# Antibody Fv edits against a four helix bundle protein

The target was a four helix bundle protein from a Lentimicrobiaceae bacterium.

Target sequence: MRNYRSYDFWKDSLILAKTIYQLTDSFPKYDAIINQMQRAAISIPSNIAEGSSRSSLNDFARYLEISIGSLYELETQIELSYMLKYINKTEYNDLIVNIQSIEKRLHSFIKKIRSIN

Starting Fv, numbered sequentially along each chain: VH: EVQLLESGGGLVQPGGSLRLSCAASGFMFSLAPLNWVRQAPGKGLEWVSSIYPSPDSTYYADSLKGRFTISRDNSKNTLYLQMNSLRAEDTAVYYCARLDNDGMLIWGQGTLVTVSS VL: QSVLTQPPSASGTPGQRVTISCTGTSSNLGEDDSVSWYQQLPGTAPKLLIYGNNKRPSGVPNRFSGSKSGTSASLAISGLRSEDFADYYCGTENLDSKKYVFGGGTRLEIK

Predicted complex (target, then binder):
């Protein structure tokens, strides 16, 4: 059993999810992208936590890969939100930087986990 | 445009305390990892501390153990460095820096701290 | 003492190409860690010169270039000019330890 609360990428993904909820408050009401972005954002820390319960390192890594998939989904939704002018260029750039930082840390962590065997 | 403005430097006696501030603008502060870096007169750059979007994700240079505390106030877009038990060797220009993609630092202008009788 | 190793000095004549090395270990400059380079002119704050191993920010001339291979990185400056007299620092965030480290700095002299 792993202490997932100690992972900086889990902590930062919660901050990202909170930011997505706040960001989408300004979107046009009832736009379907709101719920899709919020679900993608929540899925990132949720799969890190769920993977931490798995006994095998391979299963843990598979759940972390699901979190990376949710980061890619959110990244795509941020791109679309910018194209739709729901967010400005500063918001777009800063969100992309933050998302990619978490992806990079997760990728590095997965490499470390898989190299133990 | 990213702007970082340090303040709170000055002359302080050995054993004293000082709190540095860094006012930030032009980016989504709550999503950015932030750093303090110092440079003693005539010396090279020395990383001091980092803080990630989650405020309890903090990291310190080994040489500073327990004397300095990094913190952030996301509601005020401000980064802090609390420096205690100051010594002559802590005399330096202290820079605030934002950590961006690919490990790059975006620098402020610096504030001078002088520890002397 | 987790620092990156740079030569303490380098020199060249106007128009020449000079290379400044930055060497780490797998523990502080690993495969996934990116190198940045900073230029510090006398009496000024450091300024970003290269990031992501080889990328230039807007406003940095293309005569500055960077590379990374394994645990070593290099800054190349072609067409040296007298205004390139400065201290040059490499830096990296280690993704495993979350700590940032700098090289010791290289003073570039133009003869």
């Amino acid at each position: 059993m792993r202490n997932y609360r100690s992972y900086d990428f889990w902590k930062d993904s919660l901050i990202l999810a909170k930011t997505i909820y706040q960001l989408t408050d300004s979107f046009p009401k009832y736009d379907a992208i709101i719920n899709q972005m919020q679900r993608a954002a929540i899925s990132i820390p949720s799969n890190i936590a769920e993977g931490s319960s798995r006994s095998s390192l391979n299963d843990f890594a598979r759940y972390l890969e699901i979190s990376i998939g949710s980061l890619y989904e959110l990244e795509t939704q941020i791109e679309l939100s910018y194209m739709l002018k729901y967010i400005n260029k500063t918001e777009y750039n800063d969100l992309i930087v933050n998302i990619q930082s978490i992806e990079k840390r997760l990728h590095s962590f997965i490499k470390k986990i898989r190299s133990i065997n | 445009e990213v702007q970082l403005l340090e303040s709170g430097g000055g002359l302080v006696q050995p054993g004293g305390s000082l709190r540095l501030s860094c006012a930030a603008s032009g980016f989504m502060f709550s999503l950015a990892p932030l750093n303090w870096v110092r440079q003693a007169p005539g010396k090279g750059l020395e990383w001091v501390s980092s803080i990630y979007p989650s405020p309890d994700s903090t990291y310190y240079a080994d040489s500073l153990k327990g004397r300095f505390t990094i913190s952030r106030d996301n509601s005020k877009n401000t980064l802090y460095l609390q420096m205690n038990s100051l010594r002559a060797e802590d005399t330096a220009v202290y820079y605030c820096a934002r950590l961006d993609n690919d490990g790059m630092l975006i620098w402020g202008q610096g504030t001078l701290v002088t520890v002397s009788s | 003492q987790s620092v990156l190793t740079q030569p303490p000095s380098a020199s060249g004549t106007p128009g020449q190409r000079v290379t400044i090395s930055c060497t780490g270990t797998s523990s502080n400059l690993g495969e996934d860690d990116s190198v940045s380079w900073y230029q510090q002119l006398p009496g000024t704050a450091p300024k970003l010169l290269i990031y992501g191993n080889n990328k230039r920010p807007s406003g940095v001339p293309n005569r500055f270039s960077g590379s990374k291979s394994g645990t070593s990185a290099s800054l190349a400056i072609s067409g040296l000019r007298s205004e390139d007299f400065a201290d040059y620092y490499c830096g990296t965030e280690n993704l495993d330890s979350k700590k940032y480290v700098f090289g010791g700095g290289t003073r570039l002299e133009i003869k």

All structures and binding changes here were computed by a structure prediction model, and none was measured.

## Heavy Phe27Arg/Leu31Ser/Tyr52Asn, light Lys98Tyr

Per the model, binding after these edits fell far below the baseline, at this point the starting design. Heavy Leu31 had rested against target Thr19, Leu95 and Asn98, and heavy Tyr52 against target Asp12 and Arg105. Smaller polar residues probably could not cover those surfaces, but the mutant was not placed reliably enough to tell.

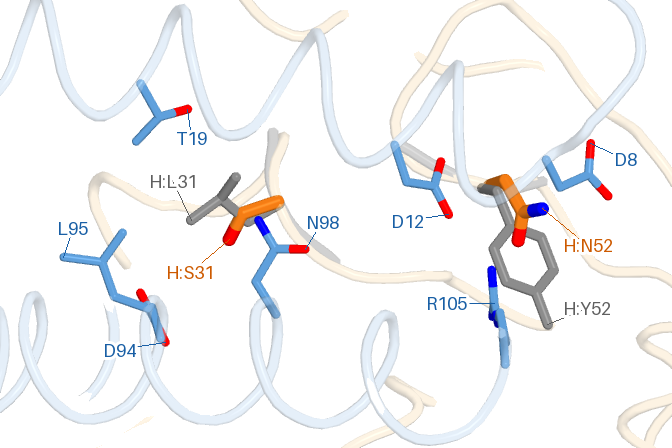
Heavy Leu31Ser/Tyr52Asn near target Asp12, Thr19, Leu95, Asn98 and Arg105, with old side chains gray, new ones orange and target residues blue. The close-ups each come from a single predicted structure, whose polar contacts are dashed; only those that persist from model to model count as bonds in the text.

## Heavy Met28His/Ser30Val/Leu31Thr/Asp56Tyr

With these edits swapped in, the Fv ended up a much weaker predicted binder. They replaced heavy Met28, which lay against target Glu91 and Asp94, shortened heavy Leu31, and removed the salt bridge from heavy Asp56 to target Lys11. The mutant's position was too uncertain to separate their effects.

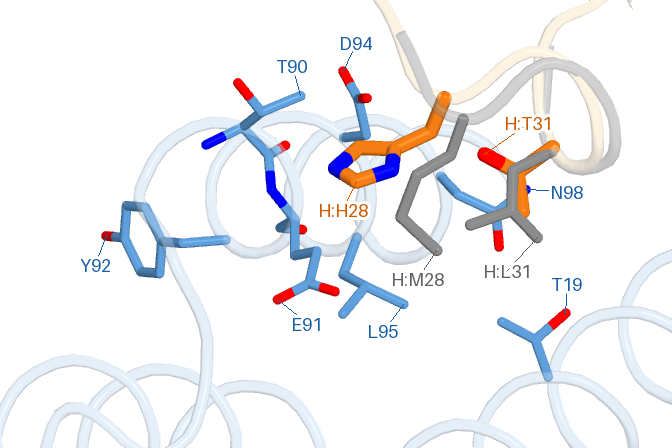
Heavy Met28His/Leu31Thr laid onto the baseline pose, near target Glu91, Asp94, Leu95 and Asn98.

## Heavy Asp56Gln/Tyr59Arg

Heavy Asp56Gln/Tyr59Arg presumably made the Fv far inferior to the baseline. Neutral heavy Gln56 only grazed target Lys11. Heavy Arg59 turned a hydrogen bond with target Asp8 into a salt bridge, and heavy Ser57 gained a hydrogen bond there, but heavy Tyr52 left target Asp12. The new charge pair apparently could not offset the losses in CDR-H2.

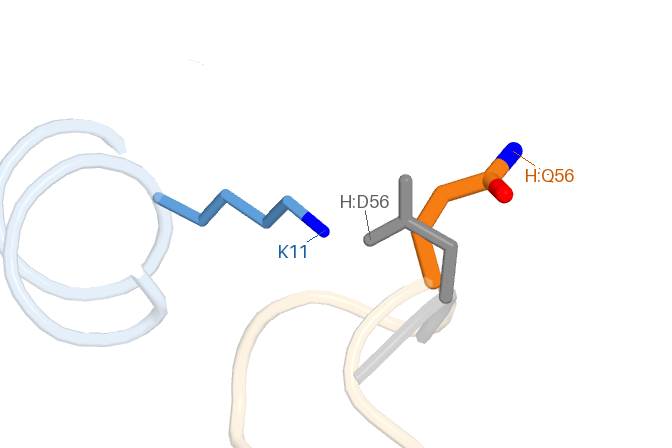
Heavy Asp56Gln beside target Lys11.

## Heavy Phe27Lys/Asp56Pro, light Asp32Phe/Ser34Asp

There was reason to expect much weaker binding from this combination. It removed two salt bridges, heavy Asp56 to target Lys11 and light Asp32 to target Lys111, and proline may also have strained CDR-H2. The model found no trustworthy arrangement for the complex.

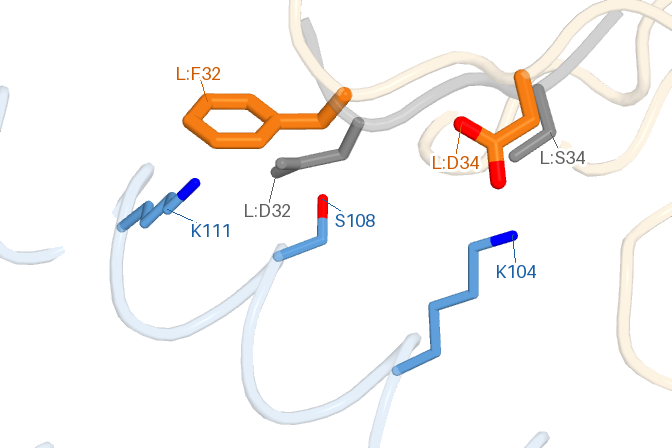
Light Asp32Phe/Ser34Asp laid onto the baseline pose, near target Lys104, Ser108 and Lys111.

## Heavy Ser30Gly/Asp56Gly

Modelled binding after heavy Ser30Gly/Asp56Gly moved downward. Heavy Gly56 had no side chain to reach target Lys11, heavy Tyr52 lost target Asp12 and Arg105, and heavy Pro53 lost target Asp12. Light Asp32 and Ser34 gained hydrogen bonds to target Ser108 and Lys104 respectively, which seemingly did not compensate for a looser CDR-H2.

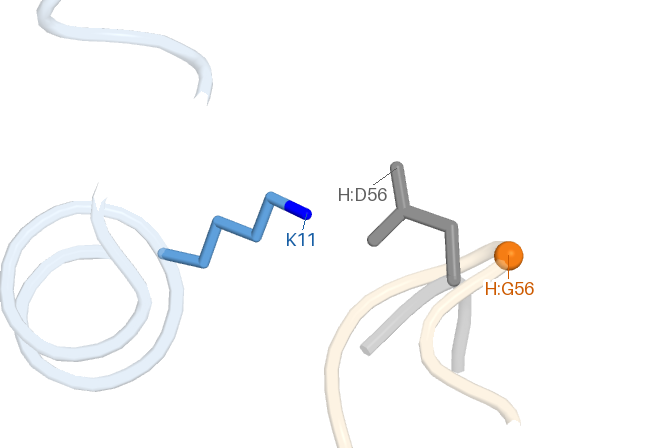
Heavy Asp56Gly beside target Lys11.

## Heavy Ser54Thr, light Ser34Asn

These two edits left the Fv a much weaker predicted binder. Heavy Ser54 had made a backbone hydrogen bond with target Asp12. Threonine bonded to the backbone of target Lys11 instead, and heavy Asp56 stopped packing against that lysine, so the extra methyl may have shifted the loop. Light Asn34 only brushed target Lys104.

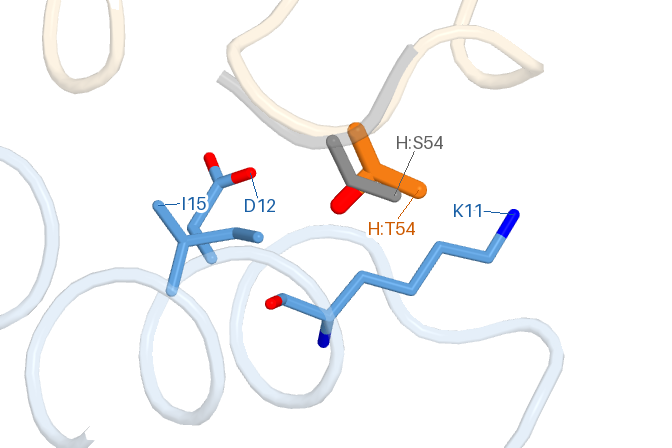
Heavy Ser54Thr near target Lys11, Asp12 and Ile15.

## Heavy Ser57Tyr/Asp100Gln

For target binding, heavy Ser57Tyr/Asp100Gln presumably put the Fv far behind the baseline. Where serine had made little contact, heavy Tyr57 lay against target Tyr7, Asp8 and Lys11 and hydrogen-bonded to the backbone of target Arg5. However, heavy Asp56 lost target Lys11, heavy Tyr52 lost target Asp12, and heavy Gln100 loosened its hold on target Val97. The ring may have gained contacts at its neighbors' expense.

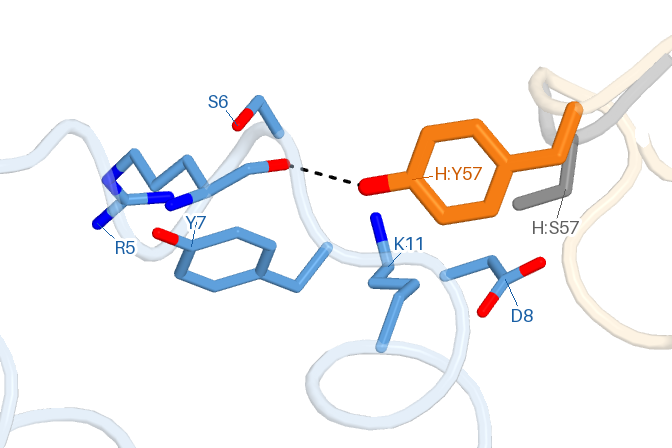
Heavy Ser57Tyr near target Arg5, Tyr7, Asp8 and Lys11.

## Heavy Leu31Phe/Asp56Ile/Ser57Thr/Asn101Arg

These edits were expected to weaken binding greatly, and the mutant could not be placed with confidence. Phenylalanine may have been too bulky for the heavy Leu31 site, and heavy Ile56 could not form a salt bridge. Heavy Asn101, which had hydrogen-bonded to target Gln100, became a positive residue near target Lys104.

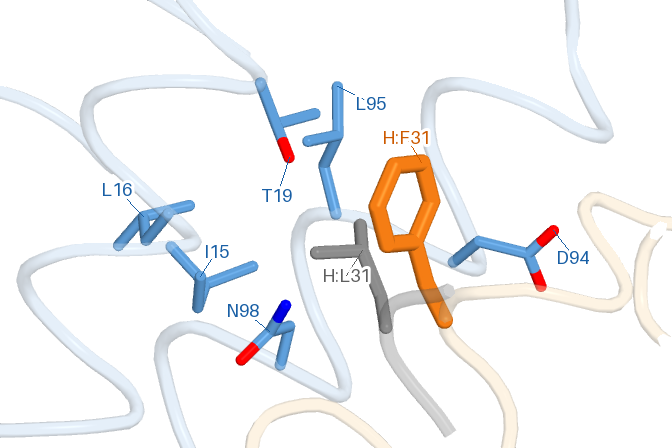
Heavy Leu31Phe near target Ile15, Thr19, Leu95 and Asn98.

## Heavy Pro33Ile/Leu99Glu/Asp102Leu, light Ser34Glu

Per the model, binding after these edits moved upward, and the mutant became the baseline. Light Glu34 formed a salt bridge with target Lys104, where serine had made no lasting contact. Heavy Leu102 settled against target Ser101 and Lys104, which aspartate had hardly engaged. This plausibly suited lysine, with its hydrocarbon stem and charged tip, though no edit was tested alone. Heavy Ile33 grazed target Ser101, heavy Glu99 had no stable partner, and heavy Asn101 lost its packing against target Val97.

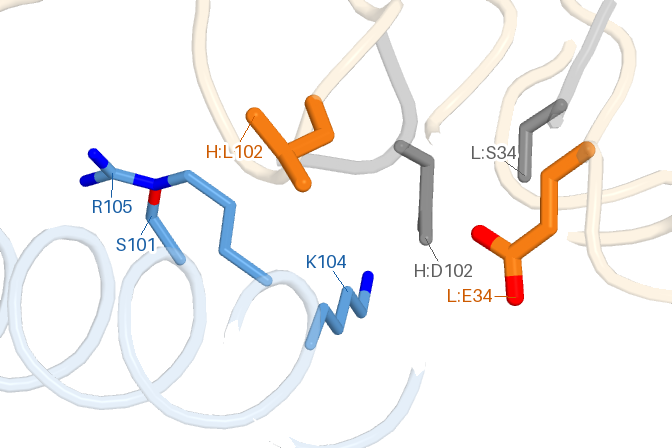
Heavy Asp102Leu and light Ser34Glu near target Ser101, Lys104 and Arg105.

## Heavy Ser54Arg/Asp56Leu/Asn101Leu, light Asp96Gln

With these edits in place, the Fv came out a far weaker predicted binder, with no dependable pose. Heavy Asp56 and light Asp96 had formed salt bridges with target Lys11 and Lys112 respectively, which neutral replacements could not keep. Heavy Arg54 also brought bulk and positive charge beside target Lys11.

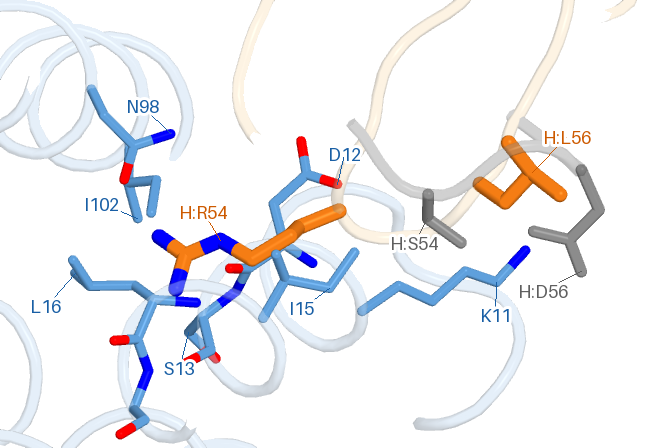
Heavy Ser54Arg/Asp56Leu laid onto the baseline pose, near target Lys11, Asp12 and Ile15.

## Heavy Met104Phe, light Lys98Tyr

This pair presumably made the Fv superior to the baseline, and both edits were carried forward. Light Tyr98 gave up lysine's salt bridge with target Asp8 and laid its ring against target Asp8 and Arg105. Heavy Tyr52 gained a hydrogen bond to target Arg105, while heavy Ser57 and Tyr59 added contacts with target Asp8. Heavy Phe104 had no stable target contact, so any contribution was probably indirect. Light Lys98Tyr had also been in the first mutant, whose heavy edits may have masked any benefit.

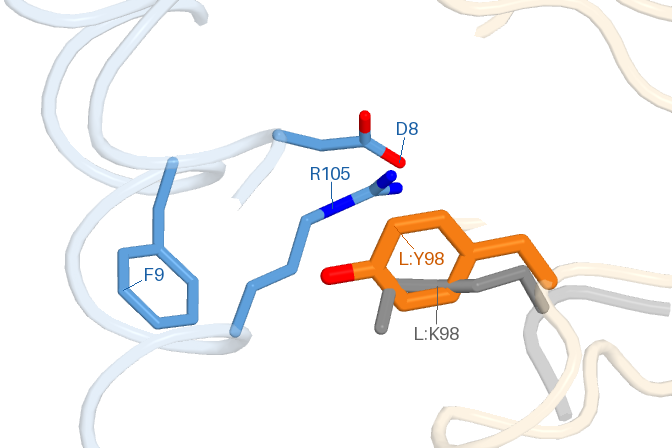
Light Lys98Tyr near target Asp8, Phe9 and Arg105.

## Heavy Phe27Leu/Leu102His, light Glu34Gln/Leu95Met

Binding with these edits was expected to be about the same, and the baseline stayed. Light Gln34 lost the salt bridge to target Lys104, though heavy His102 still lay against that lysine. Light Met95 extended its position's contact from target Ser108 to Lys104 and Arg105, and light Tyr98 hydrogen-bonded to target Asp8. These gains may have balanced the missing bridge and the contacts shed by heavy Tyr52 and Ser57.

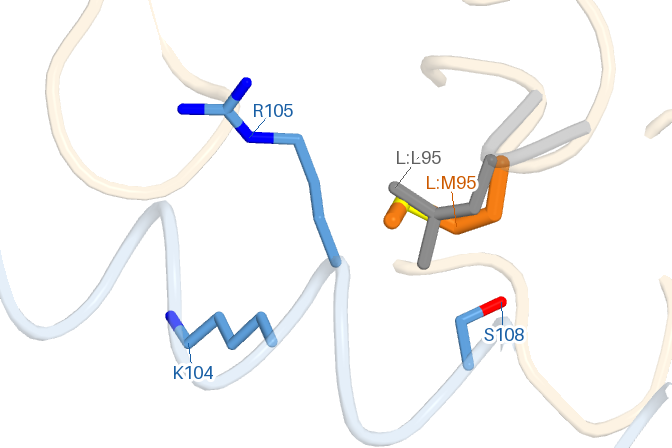
Light Leu95Met near target Lys104, Arg105 and Ser108.

## Heavy Ser54Thr/Ser57Arg/Asn101Asp/Leu102Thr

Modelled binding after these edits dropped far below the baseline. Heavy Arg57 made salt bridges with target Asp8 and Asp12, and heavy Asp101 made one with target Lys104. Yet heavy Thr54 lacked serine's hydrogen bond to target Asp12, and heavy Tyr52 and Pro53 both lost packing. Again, new charge pairs did not appear to make up for a disturbed CDR-H2.

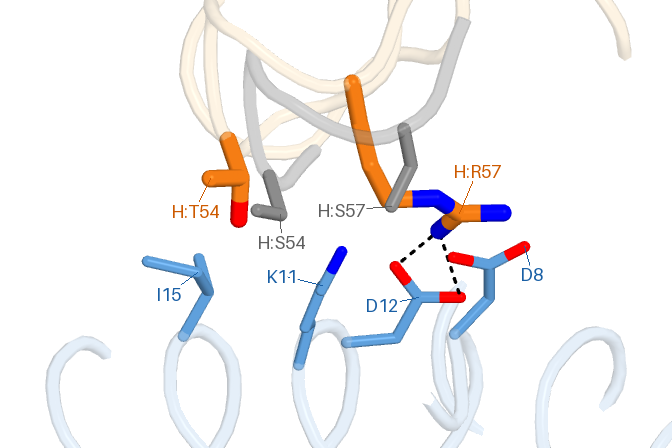
Heavy Ser54Thr/Ser57Arg near target Asp8, Lys11, Asp12 and Ile15.

## Heavy Phe27Tyr/Tyr52Trp/Asp100Glu, light Glu34Lys

Swapping these in gave a much weaker predicted binder. Light Lys34 lost contact with target Lys104, as like charges would suggest. Heavy Trp52 reached target Asp8 but lacked tyrosine's hydrogen bond to target Arg105, and light Tyr98 came off target Asp8, perhaps crowded out. Heavy Tyr27 gained packing against target Thr90, and heavy Glu100 stayed on target Val97.

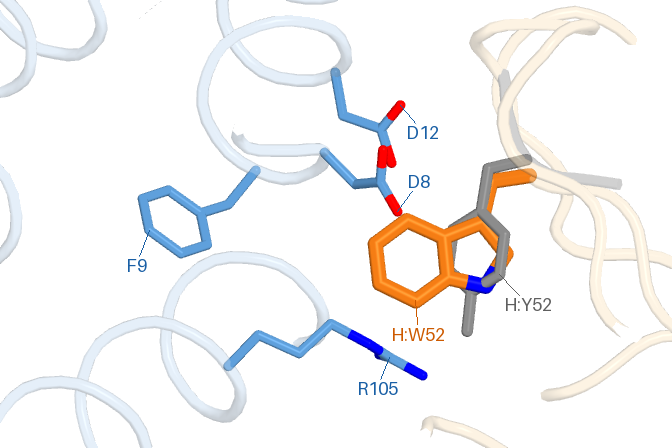
Heavy Tyr52Trp near target Asp8, Asp12 and Arg105.

## Heavy Ser30Val/Ala32Arg/Gly103Ala, light Ser97Asp

These edits presumably made the Fv a better binder, and the mutant became the baseline. Where alanine had been out of reach, heavy Arg32 lay along target Asp94 and Val97 and took over the Asp94 salt bridge from heavy Arg98. Heavy Leu31 also gained contact with target Asp94. Heavy Val30 only brushed target Ile15 and Thr19, and the other two edits made no lasting contact. Arginine offered the clearest explanation, but was not tested alone.

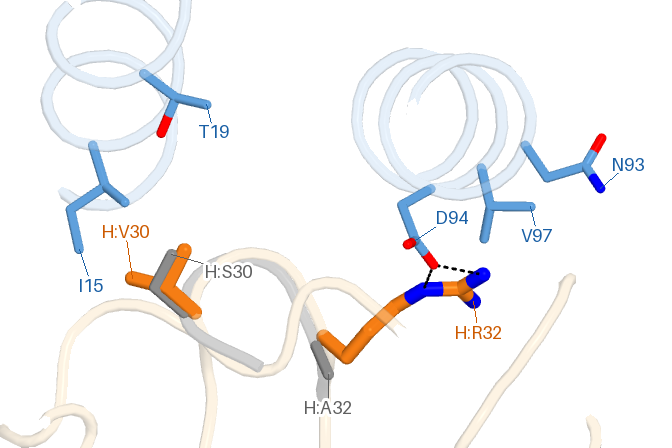
Heavy Ser30Val/Ala32Arg near target Ile15, Thr19, Asp94 and Val97.

## Heavy Leu31Ser/Tyr52Met, light Asp32Gly/Asp96Glu

There was reason to expect far weaker binding after these edits. Heavy Ser31 kept only target Asn98 from leucine's broad patch, and heavy Met52 lost target Asp12 and the hydrogen bond to target Arg105. Light Gly32 and Glu96 lost the salt bridges to target Lys111 and Lys112 respectively, so keeping the charge at light 96 did not preserve its contact here.

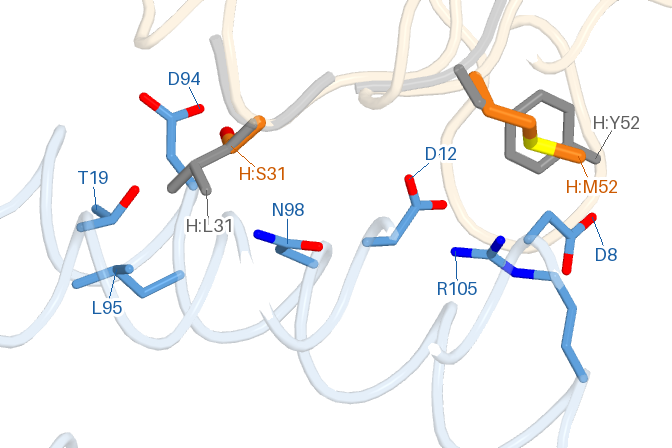
Heavy Leu31Ser/Tyr52Met near target Asp12, Thr19, Leu95, Asn98 and Arg105.

## Final design

The best design carried heavy Ser30Val/Ala32Arg/Pro33Ile/Leu99Glu/Asp102Leu/Gly103Ala/Met104Phe and light Ser34Glu/Ser97Asp/Lys98Tyr. Its interface was modelled confidently, and its predicted binding was far better than that of the starting Fv.

Final sequence: VH: EVQLLESGGGLVQPGGSLRLSCAASGFMFVLRILNWVRQAPGKGLEWVSSIYPSPDSTYYADSLKGRFTISRDNSKNTLYLQMNSLRAEDTAVYYCAREDNLAFLIWGQGTLVTVSS VL: QSVLTQPPSASGTPGQRVTISCTGTSSNLGEDDEVSWYQQLPGTAPKLLIYGNNKRPSGVPNRFSGSKSGTSASLAISGLRSEDFADYYCGTENLDDYKYVFGGGTRLEIK

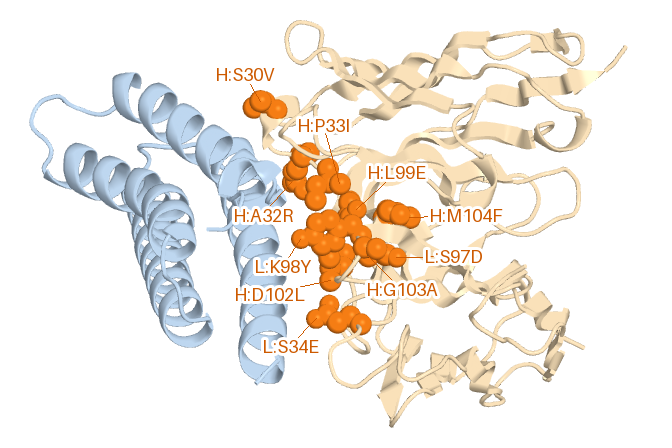
The final complex, with the target pale blue, the Fv pale orange and side chains that differ from the start as orange spheres.

## What this target wants from a binder

The predictions favored hydrophobic heavy Met28 and Leu31 on the helical face around target Asp94, with heavy Arg32 supplying a long, positive side chain. Around target Asp8, Asp12 and Arg105, they favored tyrosines at heavy 52, heavy 59 and light 98, beside compact heavy Pro53, Ser54 and Ser57.

The target's basic residues were best met by acids: light Glu34 for Lys104, light Asp32 for Lys111, light Asp96 for Lys112, and, in the final model, heavy Glu99 and light Glu93 for Arg105. Heavy Leu102 and light Leu95 added packing there, although a mutant with histidine and methionine in their places was predicted to bind comparably.

The predictions disfavored every mutant that replaced heavy Leu31, Tyr52, Ser54 or Asp56, even though Asp56 was not among the final model's main contacts. They also argued against bulk at heavy 57, positive charge at light 34, and new salt bridges gained at the cost of CDR-H2 packing. Since edits always came in groups, each of these preferences remains an inference.